Mutating a nanobody against an HTH iclR-type domain-containing protein

The target, an HTH iclR-type domain-containing protein: MVRKVDQTKINKILEALKKHPEGTYVSQISRETNLAKTTVSYLINTKLKDKIQEIILGEKGLFKILKLKT

The starting nanobody binder, numbered sequentially along its chain: QVQLVESGGGLVQAGGSLRLSCAVSGRTSSIEVMGWFRQAPGKEREFVATILWSDGITLYADSVKGRFTISRDTAKNMVFLQMNSLKIEDTALYYCAVALRDSSGSSSRIHLPLYWGQGTQVTVSS

Modelled complex:
């Protein structure tokens, strides 16, 4: 969009995902990027939706593993 | 099929420590994630900790962070939960769980069921 801050945050999240090709969690991305969990979750579900595979665990979707699509 | 066997539960005073173990047999080459969940009387089962099998990345519930440590032994197909600084509210039946990878999916969302052990009781007294 028009904000450089959004692209910087997106790039940080992408770099964190690249460090973990087998997967990671929102909380790990948050720690590595120093971004709030809510910011990470928002960008993953909006700006990065097409680049991410979600692995959902459990019958009710207890939690998610995130990794870049190959 | 897959079997999970938990051990290490017991009675402990508040402030004490316990170490839980879980051994997985069957389909162990497919392990994606292992973890620990717990259920106190009258409450829903809740997440405690998980560990990604391939690289050891961990996730903890906020209520246990800094006190509990999950770890794995990939050679023995075991997962452990070191519980320190135990509180009365940690009293629960603790379950080991495993998620097995069935295929490398190309889709954006994959659901993996969890397989559960029988549980091991942890009771923390004052």

The structures and binding effects described here, however plausible, are computed predictions rather than measurements.

Binder S106, in CDR3, only grazes target Q53. Could you help me understand the effect of S106N on recognition of the target? Predicted recognition improves, and this mutant becomes the working design. N106 hydrogen-bonds to target T70, probably because its amide reaches farther than serine's hydroxyl.

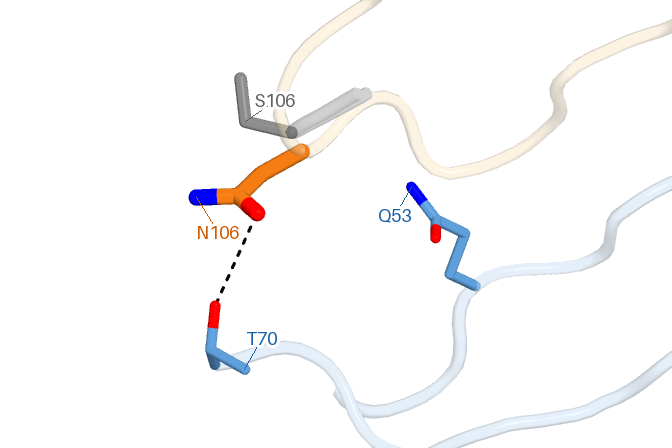
S106N near target Q53 and T70, with the old side chain gray, the new one orange and target residues blue. Each close-up shows one of several predicted models, with close polar atoms joined by dashes; the text follows the consensus of the predictions, so the two can differ.

Binder L52, in CDR2, touches target T24, Y25 and I65, while CDR3's L112 lies against target I55 and L57. Would you expect L52M with L112F to destabilise the complex? Yes, it is likely destabilised. F112 keeps leucine's contacts, but M52 only brushes the target, the pose shifts, and binder T50 loses its hydrogen bond to target Y25. A poorer CDR2 fit may be responsible, though neither mutation is tested alone.

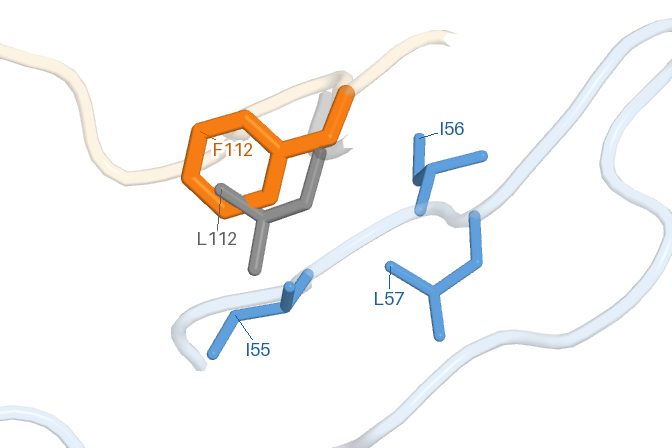
L112F beside target I55, I56 and L57.

CDR2's L59 rests on target Y25. Can you tell me whether L59I affects binding? It seems to: predicted binding weakens. I59 still meets that tyrosine, but binder F37 leaves target L62 and binder N106 loses its bond to target T70. The local contacts do not explain these losses.

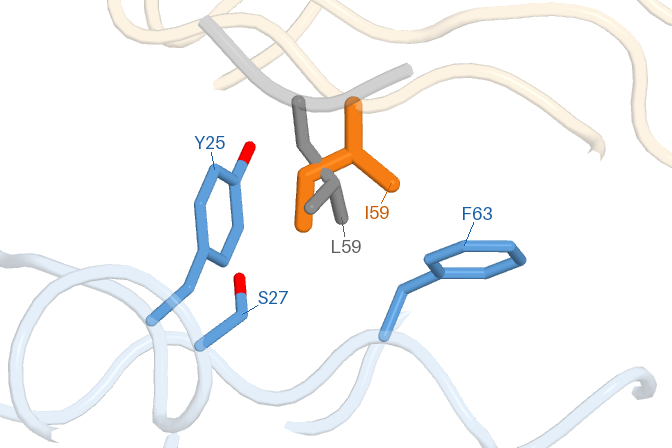
L59I beside target Y25, S27 and F63.

CDR1's V33 touches target L57 and I65, and binder N106 bonds to target T70. Does V33F with N106E strengthen or weaken the complex? Weakens it, in the model. F33 meets target I55 and I65, E106 loses the hydrogen bond, and a shifted pose separates binder T50 and L52 from target Y25. Either the ring's bulk or the lost amide could be the cause.

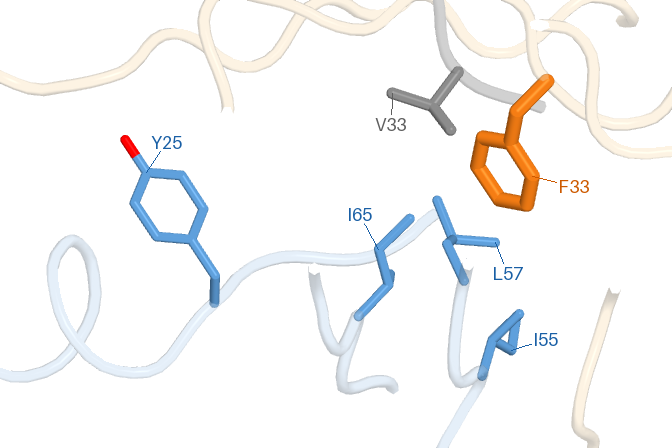
V33F among target Y25, I55, L57 and I65.

CDR3's S108 pairs backbones with target E54 and hydrogen-bonds to target K69. What does S108L do to recognition? Predicted recognition suffers. Leucine keeps the pairing but merely leans on the lysine, and binder G105 loses its backbone bond to target Q53. A small polar side chain seems better suited here.

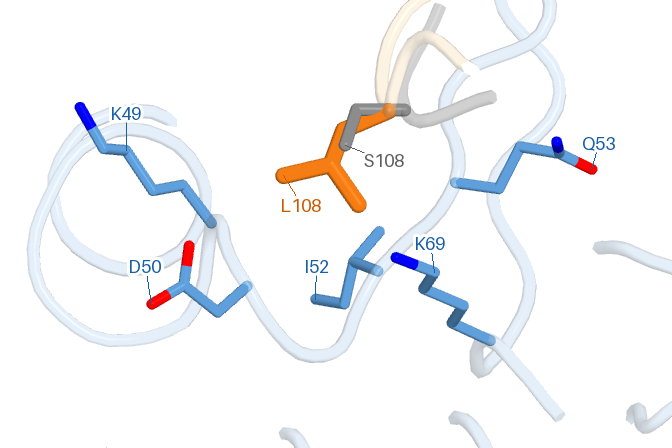
S108L near target I52, Q53 and K69.

Binder L52 contacts target T24, Y25 and I65, while CDR3's I110 touches target Q53 and pairs backbones with target E54 and I56. Would L52F with I110W destabilise the complex? Yes, that is the prediction. W110 keeps the pairing and meets target I55, but F52 retains only target I65, and binder T50 loses its bond to target Y25. The pose shifts, perhaps to accommodate the larger rings.

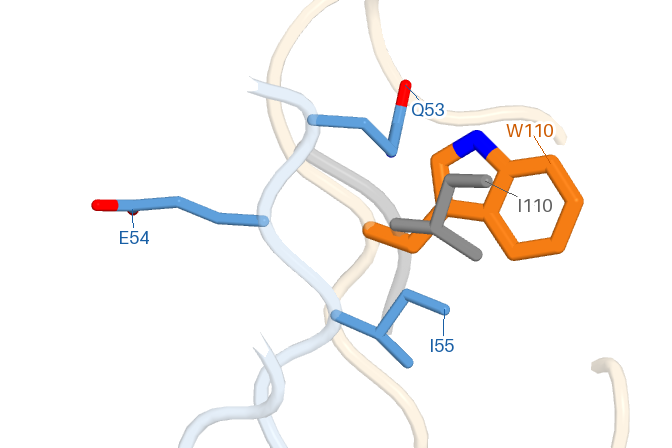
I110W beside target Q53, E54 and I55.

Binder S107 makes a backbone hydrogen bond to target Q53, and binder S108 bonds to target E54 and K69. Does S107R with S108I affect binding? Apparently so: modelled binding weakens. The backbone bonds survive, but the bond to target K69 disappears, as with S108L, again suggesting that serine's hydroxyl is useful at 108.

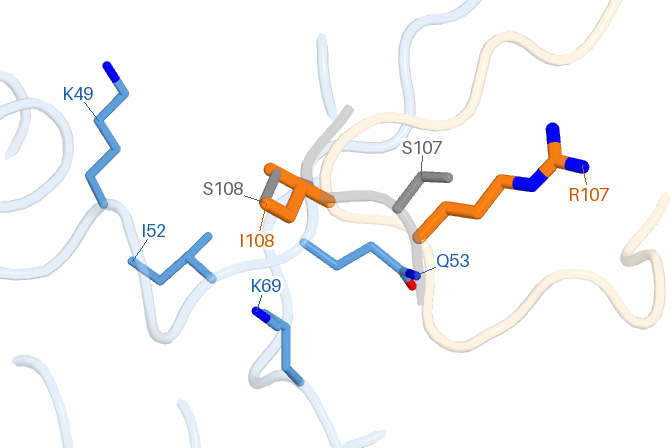
S107R and S108I near target K49, I52, Q53 and K69.

Binder L112 nestles against target I55 and L57 and pairs backbones with target I56 and G58. Does L112G strengthen or weaken the complex? It is predicted to weaken it greatly, and no reliable binding arrangement emerges. Glycine removes the hydrophobic side chain and adds flexibility, which plausibly loosens CDR3 from the target's strand.

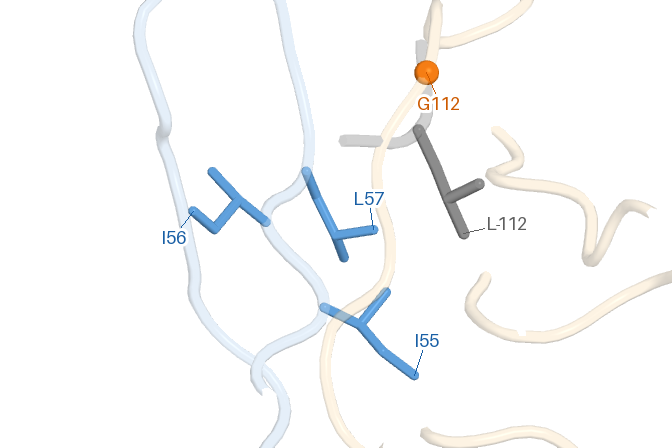
L112G laid onto the earlier pose, beside target I55, I56 and L57.

CDR2's D55 only skims target H20 and G23. How does D55E affect recognition? Predicted recognition looks essentially the same, so the mutation is not kept. E55 reaches target E22 in a shifted pose. Target Y25 trades its hydrogen bond with binder T50 for one with the backbone of binder Y60, so gains and losses may cancel.

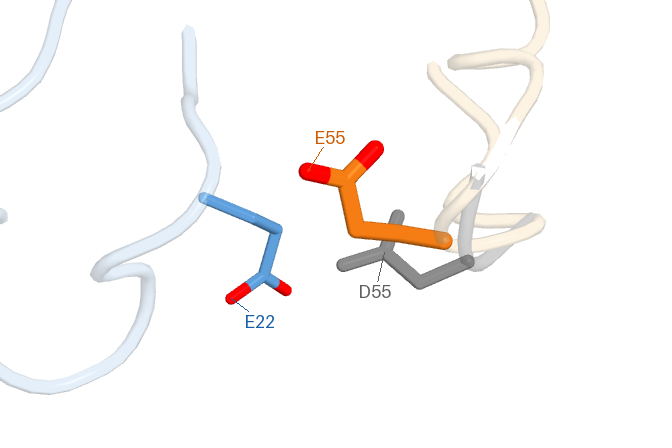
D55E near target E22, with the old binder laid onto the new pose.

In CDR3, H111 lies against target I56 and L114 against target G58. Would you expect H111F with L114W to destabilise the complex? No, it is likely stabilised, and both mutations join the working design. F111 stays on target I56, while W114 meets target L57. Broad, largely nonpolar rings may cover this hydrophobic strand better, though their separate contributions are unclear here.

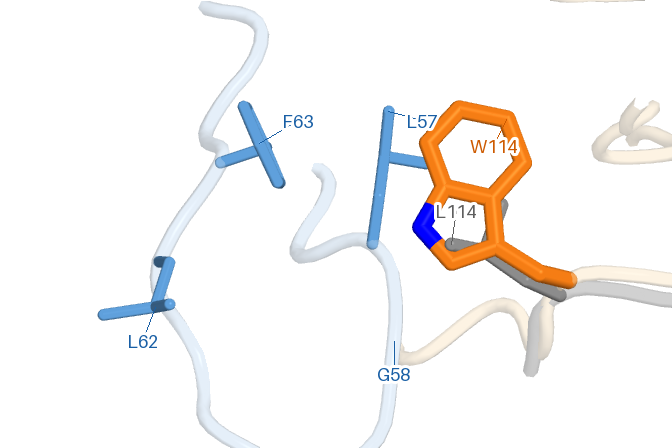
L114W among target L57, G58, L62 and F63.

CDR2's I57 contacts target H20, T24, Y25 and Q28. Can you tell me whether I57L affects binding? It doesn't appear to in the model, and isoleucine stays. Leucine touches the same residues, suggesting that either shape fits.

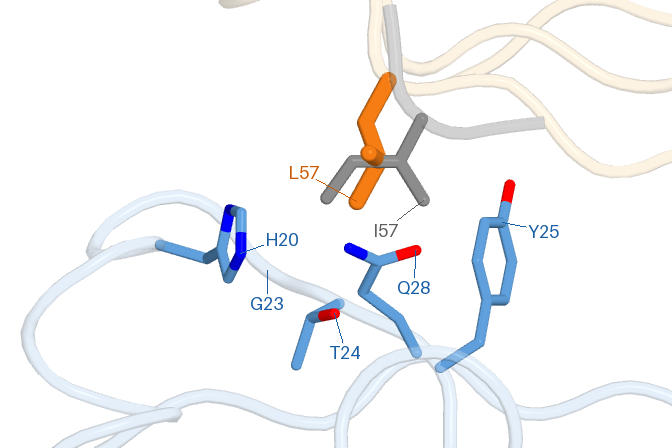
I57L among target H20, T24, Y25 and Q28.

CDR1's E32 has only glancing contact with target E22, I55 and I65. Does E32F strengthen or weaken the complex? Strengthens it, by prediction, and F32 enters the working design. The ring settles on target I55, L57 and I65, binder A99 gains contact with target L57, and binder R101 forms a salt bridge with target E22. Phenylalanine probably suits this oily patch better than a carboxylate close to another negative charge.

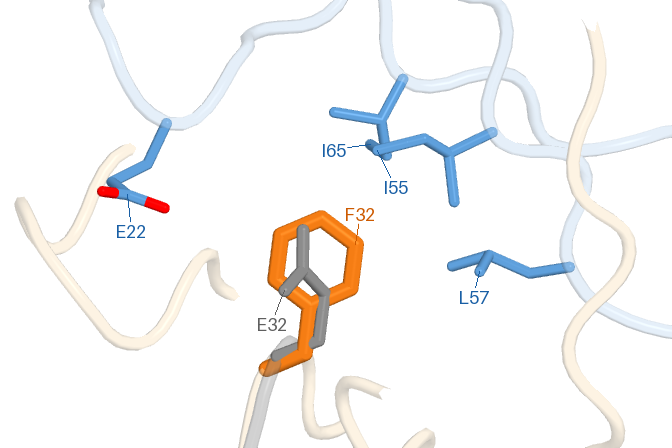
E32F among target E22, I55, L57 and I65.

Binder I110 leans on target Q53, and binder W114 now covers target L57 and F63. What is the effect of I110T with W114R on recognition? Predicted recognition suffers badly. T110 keeps the backbone pairing and hydrogen-bonds to target Q53. R114 touches target L57 and G58 but not F63, and binder A99 loses its contact. Placing a charge against hydrophobic residues may be costly, though threonine could share the blame.

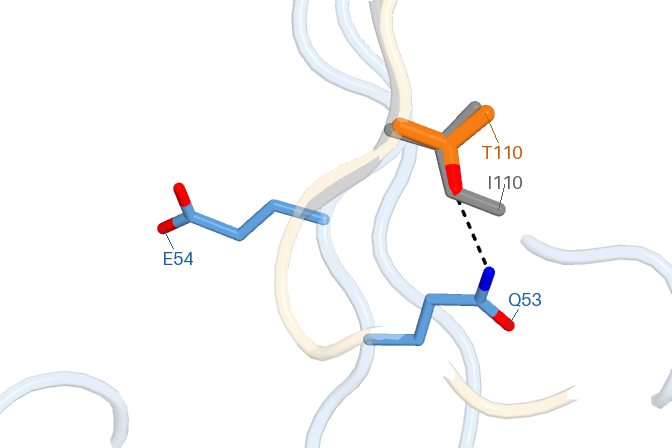
I110T beside target Q53 and E54.

Binder D55 now hydrogen-bonds to target H20, and binder S107 bonds through its backbone to target Q53. Would D55N with S107E destabilise the complex? No, predicted stability stays about the same, and neither is kept. N55 bonds to the backbone of target G23 instead, and binder R101 loses its salt bridge. E107 preserves the backbone bond, which may explain why that swap is tolerated.

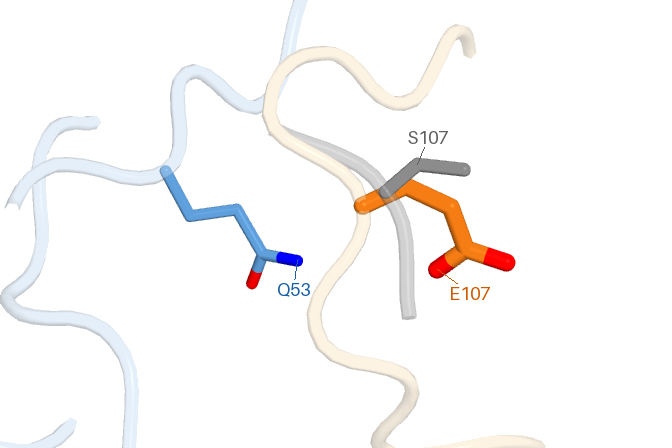
S107E beside target Q53.

Binder F32 sits on target I55, L57 and I65, and binder W114 on target L57 and F63. Does F32Y with W114L affect binding? It seems to: computed binding weakens. Y32 hydrogen-bonds to the backbone of target E22 but leaves target L57, L114 misses target F63, and binder E44 loses its salt bridge to target K60. Reduced hydrophobic coverage from either mutation may outweigh the new bond.

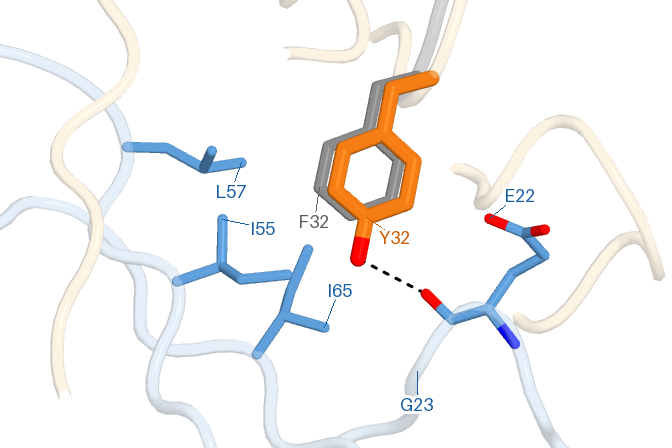
F32Y among target E22, I55, L57 and I65.

CDR2's T58 hardly reaches target Y25 and R31, while binder L112 pairs backbones with target I56 and G58. Does T58S with L112P strengthen or weaken the complex? It is expected to weaken it. S58 makes no lasting contact, and P112 still touches target I55 and L57 but loses the pairing. Proline, with its constrained backbone and no amide hydrogen, is the likelier cause.

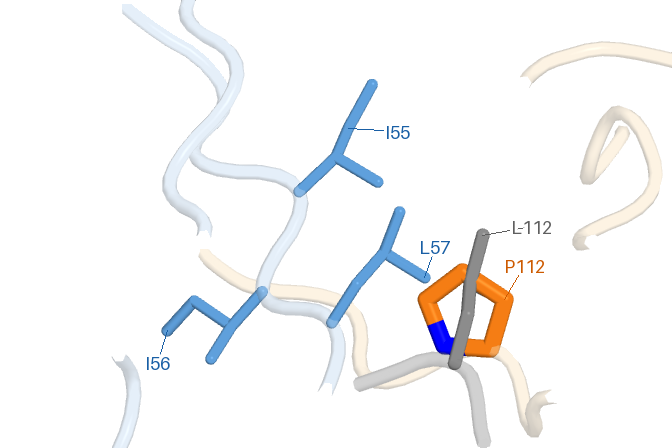
L112P beside target I55, I56 and L57.

Binder W114 spans target L57 and F63. Could you explain what W114D does to recognition? Predicted recognition suffers severely, and the binder cannot be placed with confidence. Short, charged aspartate presumably cannot cover this nonpolar surface and is costly to remove from water.

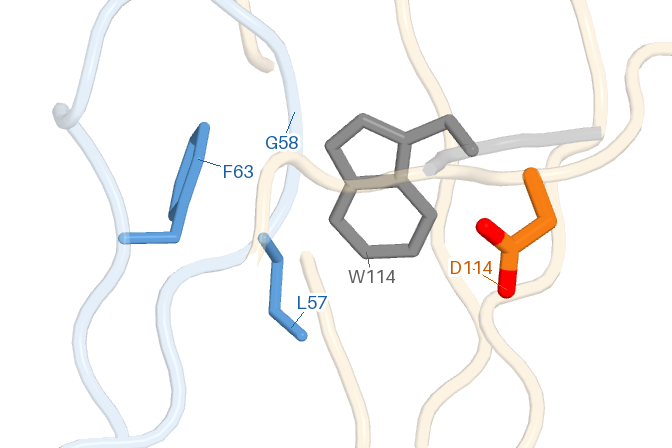
W114D laid onto the earlier pose, near target L57, G58 and F63.

Binder L52 touches target T24 and Y25, and binder L59 shares that tyrosine. Would you expect L52E with L59W to destabilise the complex? Yes, it is likely destabilised. Both keep target Y25, while E52 adds target I65 and W59 adds target F63. Contacts alone do not explain the result, though a carboxylate in nonpolar surroundings might.

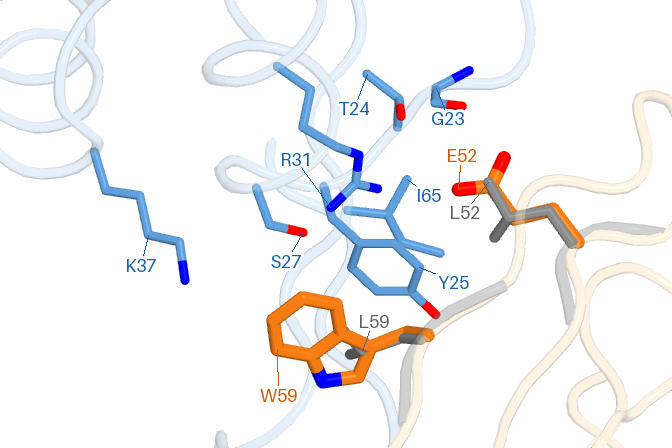
L52E and L59W near target T24, Y25 and I65.

The best design overall carries E32F, S106N, H111F and L114W. Its interface is modelled with confidence, and it is predicted to bind far better than the starting nanobody.

Its sequence: QVQLVESGGGLVQAGGSLRLSCAVSGRTSSIFVMGWFRQAPGKEREFVATILWSDGITLYADSVKGRFTISRDTAKNMVFLQMNSLKIEDTALYYCAVALRDSSGNSSRIFLPWYWGQGTQVTVSS

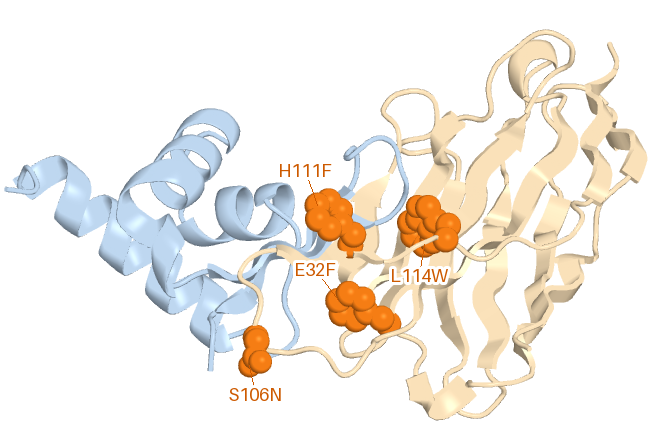
The whole final complex, with the target pale blue, the binder pale orange and side chains that differ from the start as orange spheres.

What does this target want from a binder? The predictions favor a CDR3 whose backbone, at 108, 110 and 112, pairs with the target strand from E54 to G58. They also favor hydrophobic cover for target I55, I56, L57, F63 and I65, supplied by binder F32, L112 and the jointly introduced F111 and W114, with framework F37 and F47 alongside. Around target Y25, they prefer leucines at binder 52 and 59 and accept isoleucine or leucine at 57. Polar side chains suit the edge: serine at binder 108 for target K69, and asparagine at binder 106, although its hydrogen bond is not evident in the final model.

The predictions argue most strongly against charge at binder 114 and glycine at 112. They also disfavor hydrophobic replacements at 108 and, on the evidence of paired mutations only, proline at 112 and bulky rings at 33, 52 or 110.